# Interface edits in a nanobody designed against At1g01640

The target was the BTB/POZ domain-containing protein At1g01640 from Arabidopsis thaliana.

Target sequence: MTEAEQKAAFLGGLVVSFKEQMHTDVLVKPGEEAPPIPTHKAVLAARSKVFRNMLDSDECKTSPEESITLPDLSHDELKSLLEFLYSGNLKAPYNQYRSLYLAADKYDISYLQDVCRNHFIASLSSRNVLDILELASIPCDTILKDAAINHIVKHMEEVVVPMKYETFVQRNPDLSVEITRAYLRETKAKAKDHGAPLNGNTRPRIW

Starting nanobody, numbered sequentially: QVQLVESGGALVQPGGSLRLSCAASGFTFSDYAMRWYRQAPGKEREWVAGITSSGSTTSYEDSVKGRFTISRDDARNTVYLQMNSLKPEDTAVYYCAAKSYFGYNYDYWGQGTQVTVSS

This is the structural model for those sequences.
Amino acid sequence: MTEAEQKAAFLGGLVVSFKEQMHTDVLVKPGEEAPPIPTHKAVLAARSKVFRNMLDSDECKTSPEESITLPDLSHDELKSLLEFLYSGNLKAPYNQYRSLYLAADKYDISYLQDVCRNHFIASLSSRNVLDILELASIPCDTILKDAAINHIVKHMEEVVVPMKYETFVQRNPDLSVEITRAYLRETKAKAKDHGAPLNGNTRPRIW
Amino acid sequence: QVQLVESGGALVQPGGSLRLSCAASGFTFSDYAMRWYRQAPGKEREWVAGITSSGSTTSYEDSVKGRFTISRDDARNTVYLQMNSLKPEDTAVYYCAAKSYFGYNYDYWGQGTQVTVSS
Repeated sequence: MTEAEQKAAFLGGLVVSFKEQMHTDVLVKPGEEAPPIPTHKAVLAARSKVFRNMLDSDECKTSPEESITLPDLSHDELKSLLEFLYSGNLKAPYNQYRSLYLAADKYDISYLQDVCRNHFIASLSSRNVLDILELASIPCDTILKDAAINHIVKHMEEVVVPMKYETFVQRNPDLSVEITRAYLRETKAKAKDHGAPLNGNTRPRIW
Repeated sequence: QVQLVESGGALVQPGGSLRLSCAASGFTFSDYAMRWYRQAPGKEREWVAGITSSGSTTSYEDSVKGRFTISRDDARNTVYLQMNSLKPEDTAVYYCAAKSYFGYNYDYWGQGTQVTVSS
């Protein structure tokens, strides 16, 4: 067994403690009517300074059931977030990634944000790139933003001709300016890489 | 009612400094990412700087990196933009905005404060 496999097995005991609710000391509530999820304060506080501050608040300490509420997450999204805090592995369906990406920024869980960002970069297509660019603007994520803009520039006609682009521009005039400027920079860079026309002058002669 | 009120805009000489403030009320300030935008005469509004709700991450437009610093004081419900080494091209109306992470379509916006950099 490799050292990496040994470390994963060792840390797996923490995941078991979450799944079997062993010695939990706080309840985490989703934004919908659903059962609270028993969790460990130590894990929450270790993974997020925002959760640490929430756990130290008078509201949490004085509540009869010592709880914190994450009002923007569904029960399934909350379960995925909490499992990630224990395991470091995100096993969520793709439809949760938007919410988990935004939660990662809101609650300052940088590794979760990195995992979600890498998924969005890997899934970039001309169909989704405008949605991903809008998403990246919320946390001011320059890595994801640059990846989305690079894709748009490389597939400019596919992205800007459809009606979806007109709706995007109405919502995001500042981003549309950035796309245009990025396209111009790319066009200038391609001109420099190709250099001046060949000086050789030889043209085929029909005769 | 939600309010964002910018202040601190002034006329300043090139190379000078200003600190803009944006006081927020009517919402839970600590749940919002905050941003500064600017709009020069005859130009589109452009993003300048952003700070996450926790305050842990800041980001800047390339032309202001190293000169401008965004910060927040959640006890005072206020976001700041410290602007150093000001240039004539920084002349604009500066707006603060609050961005909801999970809300619907619209940020909250202030009315703007004028910054003029000239001799």

All structures and binding effects are model predictions and may differ from what experiments would measure.

## CDR2 and CDR3 around target Asp105

Variant 1 combined T52W in CDR2 with Y101F in CDR3, and predicted affinity decreased relative to the starting sequence. Binder Thr52 had rested against target Asp105, while binder Tyr101 had hydrogen-bonded to that aspartate and contacted target Leu102, Lys106 and Ile138. The variant could not be placed reliably on the target. Loss of the tyrosine hydroxyl or crowding by tryptophan could have been responsible, and neither edit was kept.

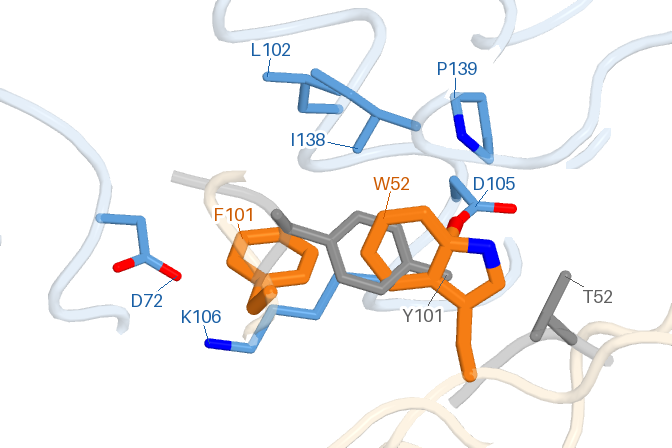
Y101F and T52W with target Asp72, Leu102, Asp105, Lys106, Ile138 and Pro139, showing old side chains in gray, new ones in orange and target residues in blue. Dashes in these pictures mark polar contacts in a single prediction; the description keeps to bonds found in a majority of the models.

When T52S, T58I and Y106T were made in variant 2, binding was predicted to be far better. The smaller Ser52 only grazed target Asp105, and binder positions 58 and 106 had no persistent contact before or after. Elsewhere, binder Thr57 gained a hydrogen bond to target Asp105, framework Tyr37 met target Asp174, and framework Glu46 formed a salt bridge with target Arg181. The nanobody may have settled differently, although no single edit could be credited. This variant became the parent sequence for further edits.

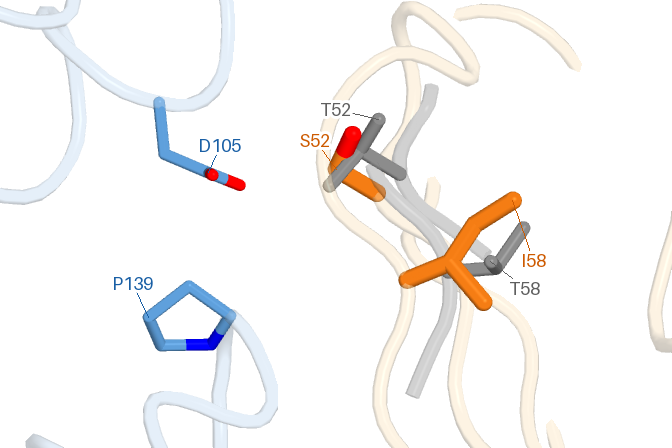
T52S and T58I with target Asp105 and Pro139.

Variant 3 was evaluated with Y104R and T106Y, which together neither helped nor hurt modelled binding. Binder Tyr104 had made no lasting contact, and arginine only brushed target Asp72, without forming a salt bridge. Position 106 remained uninvolved, and binder Tyr101 lost its contact with target Leu102. The parent sequence was retained.

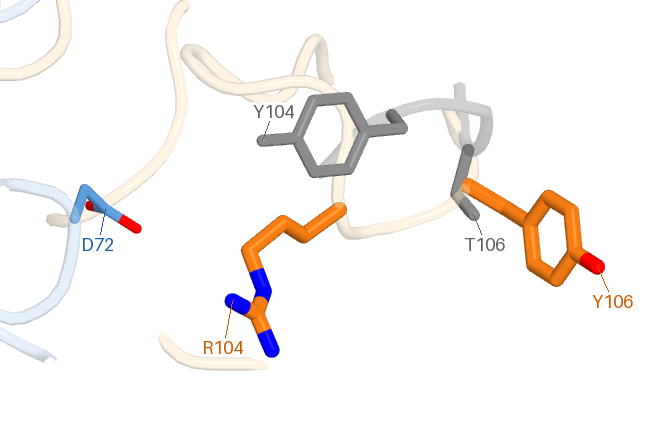
Y104R and T106Y with target Asp72, the old binder superimposed on the new pose.

Following G103R, Y104K and T106Y in variant 4, predicted affinity decreased slightly. None of these positions engaged the target steadily in either design. Binder Ser53 and Ser56 gained hydrogen bonds to the target's Lys106 backbone and Lys49, respectively. However, binder Arg35 lost its bond to the target's Ser137 backbone, and the Tyr37 and Thr57 contacts acquired in variant 2 disappeared. The small cost therefore appeared indirect, and the edits were dropped.

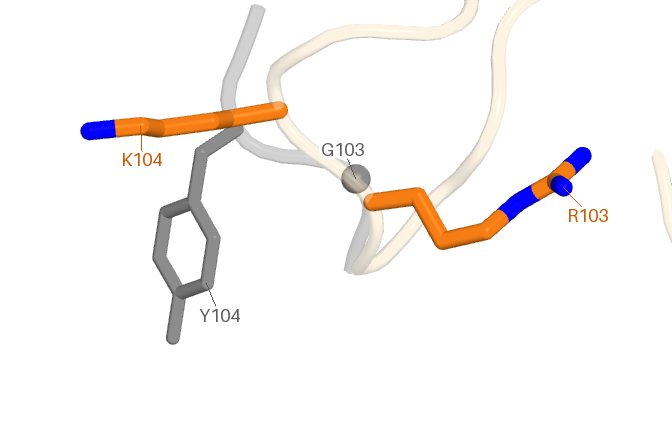
Y104K and G103R, with no target residue near enough to be drawn.

With S54R, K99W and Y101L, variant 5 was expected to bind far more poorly. In the parent sequence, Ser54 lay against target Asp108, Lys99 against target Ile138, and Tyr101 supplied a hydrogen bond to target Asp105. No dependable bound arrangement emerged after the edits, which were discarded. Leucine cannot reproduce that hydrogen bond, and the larger residues at 54 and 99 may not have fitted, but these effects could not be separated.

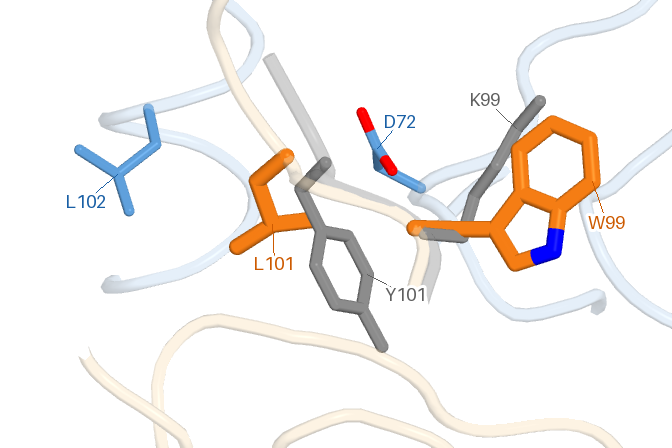
Y101L and K99W with target Asp72 and Leu102, the old binder superimposed on the new pose.

## CDR3 near target Arg98 and Glu134

Variant 6 tested G103D, Y104W and T106Y, which left computed binding about the same. Unlike the tyrosine it replaced, binder Trp104 reached target Glu134, Leu135 and Ile138, while positions 103 and 106 still lacked stable contacts. Binder Ser53 gained a hydrogen bond to the target's Lys106 backbone, but binder Thr57 lost its bond to target Asp105. The added aromatic surface brought no evident net benefit, and the parent sequence stood.

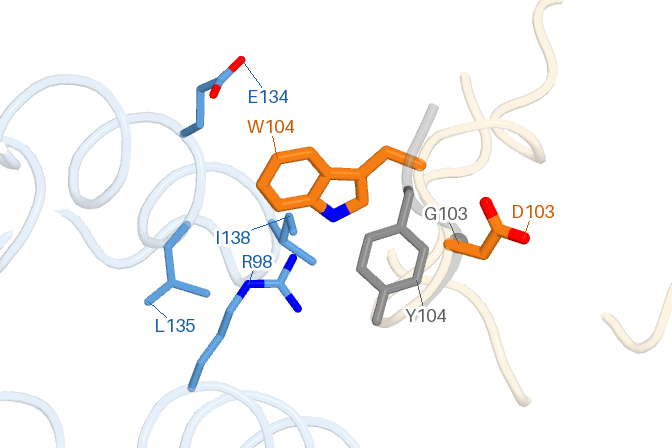
Y104W and G103D with target Arg98, Glu134, Leu135 and Ile138.

After G103D, Y104K and T106Y in variant 7, predicted affinity increased over the parent sequence. The contacts did not explain this: binder Asp103 and Tyr106 had no steady partners, and Lys104 approached the similarly charged target Arg98. Comparisons were more informative. This variant differed from variant 4 only at 103, favoring aspartate over arginine, and from variant 6 only at 104, favoring lysine over tryptophan. Aspartate may have offset the loop's positive charge near a basic part of the target. All three edits were carried forward.

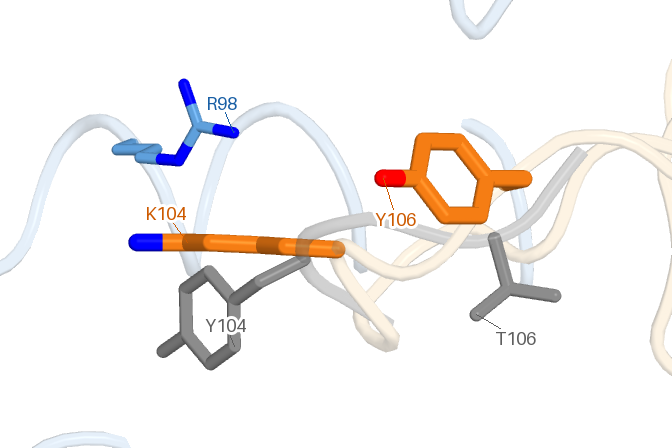
Y104K and T106Y with target Arg98.

## The CDRs and the target surface around Ile138 and Cys140

When S59E, D103G and K104R were introduced in variant 8, binding was predicted to be far poorer. Binder Ser59 had hydrogen-bonded to the backbone of target Cys140. Glutamate instead bonded to target Thr142 and lay against Cys140 and Trp207, the last of which also engaged binder Arg35. Binder Arg104 no longer approached target Arg98, and position 103 stayed out of contact. Meanwhile, framework Tyr37, Glu44 and Glu46 lost their respective contacts with target Asp174, Val177 and Arg181. These losses may have outweighed the new interactions, and the variant was set aside.

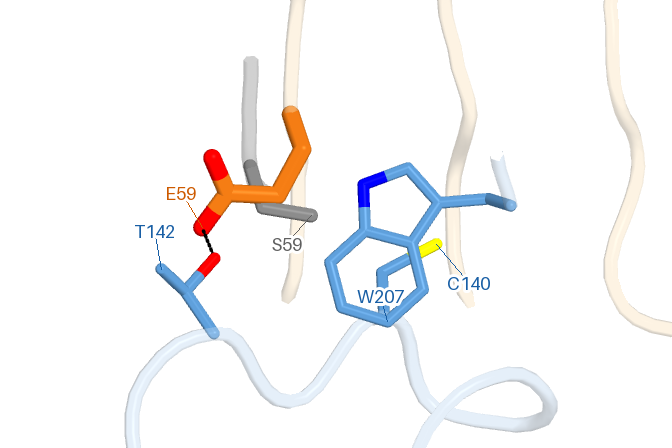
S59E with target Cys140, Thr142 and Trp207.

Binding was next evaluated for A33S, K104R and N105G in variant 9, which greatly hurt predicted affinity. Binder Ala33 had lightly touched target Ile138, whereas serine hydrogen-bonded to its backbone. Binder Arg104 formed a salt bridge with target Glu134 but lay near target Arg98 and Arg171, and binder position 105 remained without a partner. Despite further polar gains, the framework contacts with target Val177 and Arg181 were lost, and binder Asp31 approached the like-charged target Asp72. The new bonds may have come at the expense of overall fit, and the edits were not kept.

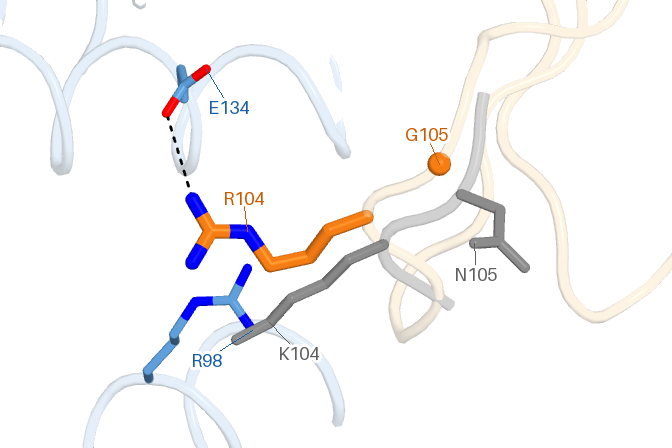
K104R and N105G with target Arg98 and Glu134.

Following S30Y, A33S and K104R in variant 10, computed affinity fell sharply. Binder Ser33 again bonded to the target's Ile138 backbone, position 30 remained free, and Arg104 found no stable partner. Framework Glu44 and Trp47 lost contact with target Val177 and Cys140, respectively. Together with variant 9, this suggested that serine at 33 might draw the binder into a less favorable position, although that edit was never tested alone. The parent sequence was unchanged.

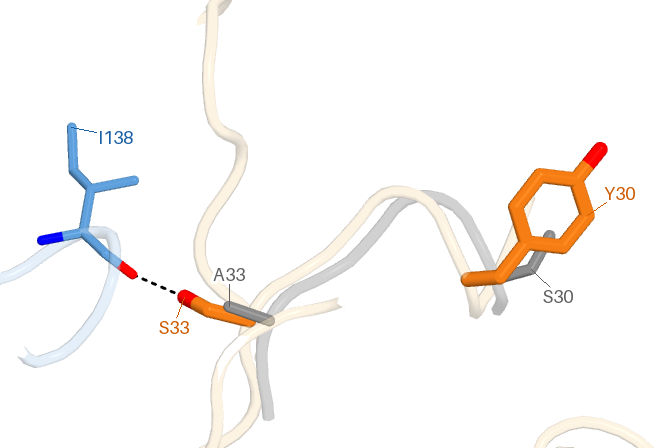
A33S and S30Y with target Ile138.

With S30R, D103G and K104S, variant 11 was expected to bind less well. None of the new residues contacted the target consistently, and serine removed the like-charge pairing with target Arg98. Binder Arg45 replaced Tyr37 as the partner of target Asp174, forming a salt bridge, and binder Asn105 hydrogen-bonded to target Glu134. These contacts gave no clear reason for the decline, although it was consistent with an indirect role for binder Asp103. The edits were dropped.

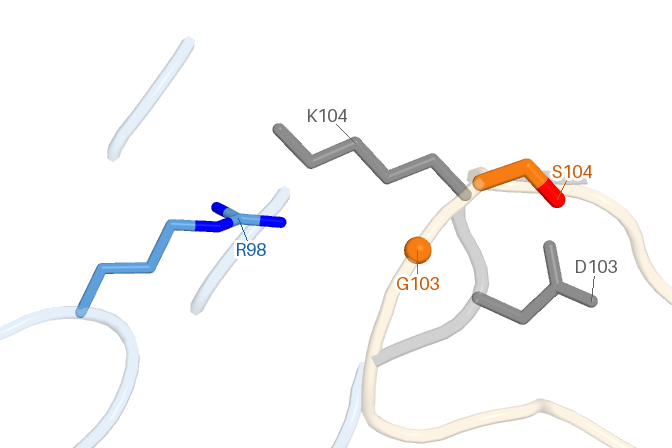
K104S and D103G with target Arg98.

## Contacts near target Asp108 and Glu134

Variant 12 tested S56Q alone, which hurt modelled binding. Binder Ser56 had hydrogen-bonded to target Asp108, whereas glutamine merely rested against it, suggesting that the longer side chain could not position its polar group as well. Framework Glu44 also lost target Val177. A new salt bridge from binder Glu61 to target Arg181 and a hydrogen bond from binder Lys104 to the target's Arg171 backbone apparently did not compensate. Serine was retained.

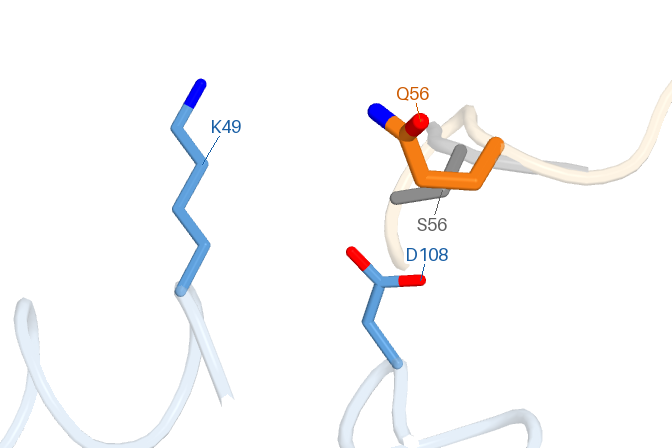
S56Q with target Lys49 and Asp108.

After A33V and K104R in variant 13, predicted affinity rose relative to the parent sequence. Binder Val33 kept alanine's light contact with target Ile138 and also grazed target Asp105. Whereas lysine had sat near target Arg98, binder Arg104 formed a salt bridge with target Glu134 and hydrogen-bonded to the backbone of target Arg171, despite their like charges. Binder Tyr37 and Tyr101 lost contact with target Asp174 and Ile138, respectively. Arginine's branched head can serve several partners, but variants 8 to 10 also carried it, so any benefit presumably depended on the accompanying residues. Both edits entered the parent sequence.

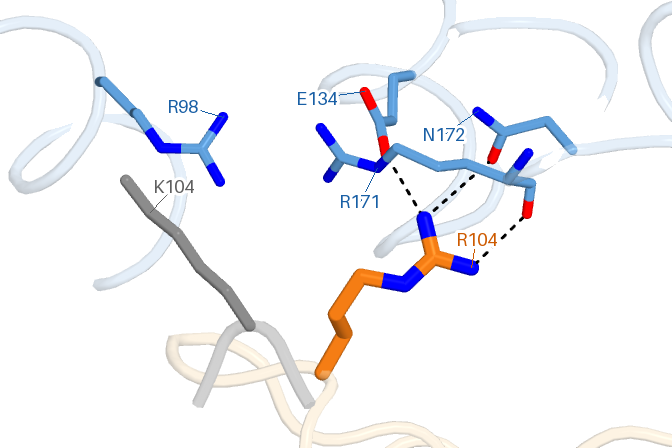
K104R with target Arg98, Glu134, Arg171 and Asn172.

When S54Y was made in variant 14, binding was predicted to be much poorer. Binder Ser54 had sat against target Asp108, but tyrosine reached target Val50 instead, and neighboring binder Ser53 lost its hydrogen bond to the target's Lys106 backbone. Framework Glu44 left target Val177 and replaced Glu46 at target Arg181, while framework Tyr37 met target Trp207. The bulky ring seemed to have shifted the interface well beyond CDR2, and the edit was rejected.

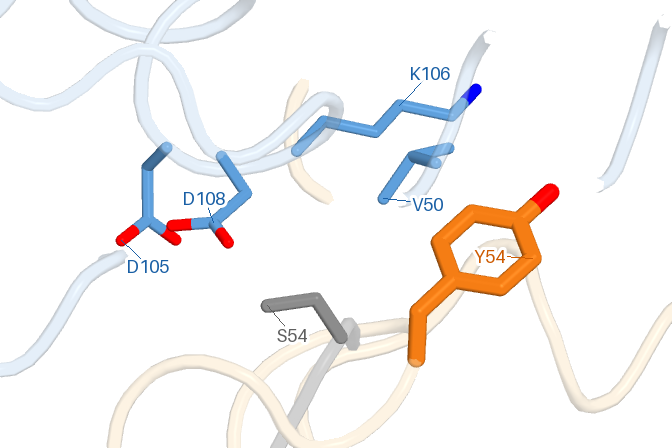
S54Y with target Val50, Asp105, Lys106 and Asp108.

## The whole interface

Variant 13 was the best design overall, with a confidently modelled interface and far better predicted binding than the starting nanobody. Its net edits were A33V, T52S, T58I, G103D and Y104R.

Final sequence: QVQLVESGGALVQPGGSLRLSCAASGFTFSDYVMRWYRQAPGKEREWVAGISSSGSTISYEDSVKGRFTISRDDARNTVYLQMNSLKPEDTAVYYCAAKSYFDRNYDYWGQGTQVTVSS

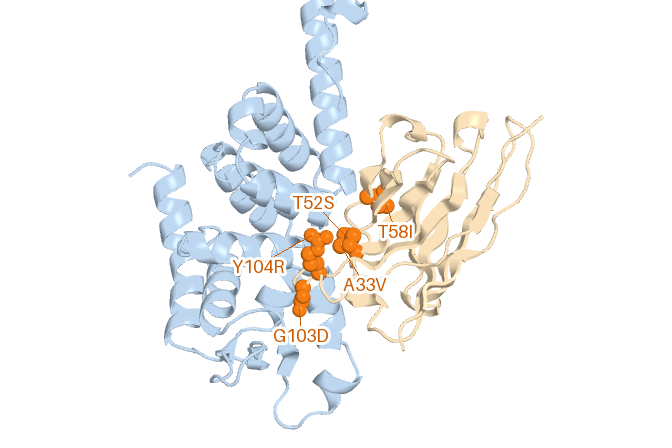
The final complex, with the target in pale blue, the binder in pale orange and side chains that differ from the start as orange spheres.

The predictions favored a binder with aromatic Tyr101 and Phe102 against the target's helical surface around Leu102, and a tyrosine hydroxyl available for target Asp105. In CDR2, they favored small polar residues: Ser53 at the target's Lys106 backbone, Ser54 and Ser56 at Asp108, Thr57 at Asp105 and Ser59 at the Cys140 backbone. Binder Arg35, Trp47 and Lys99 covered target Ser137 to Cys140, while framework Glu44 and Glu46 met target Val177 and Arg181. Aspartate was preferred at binder position 103, and arginine at 104 was favored alongside nonpolar Val33.

The predictions argued against tyrosine at 54 and glutamine at 56 and, less conclusively, against serine at 33 or replacement of Tyr101. New contacts alone were a poor guide, since every variant that lost the framework contacts with target Val177 or Arg181 was predicted to bind more weakly, whatever it gained elsewhere.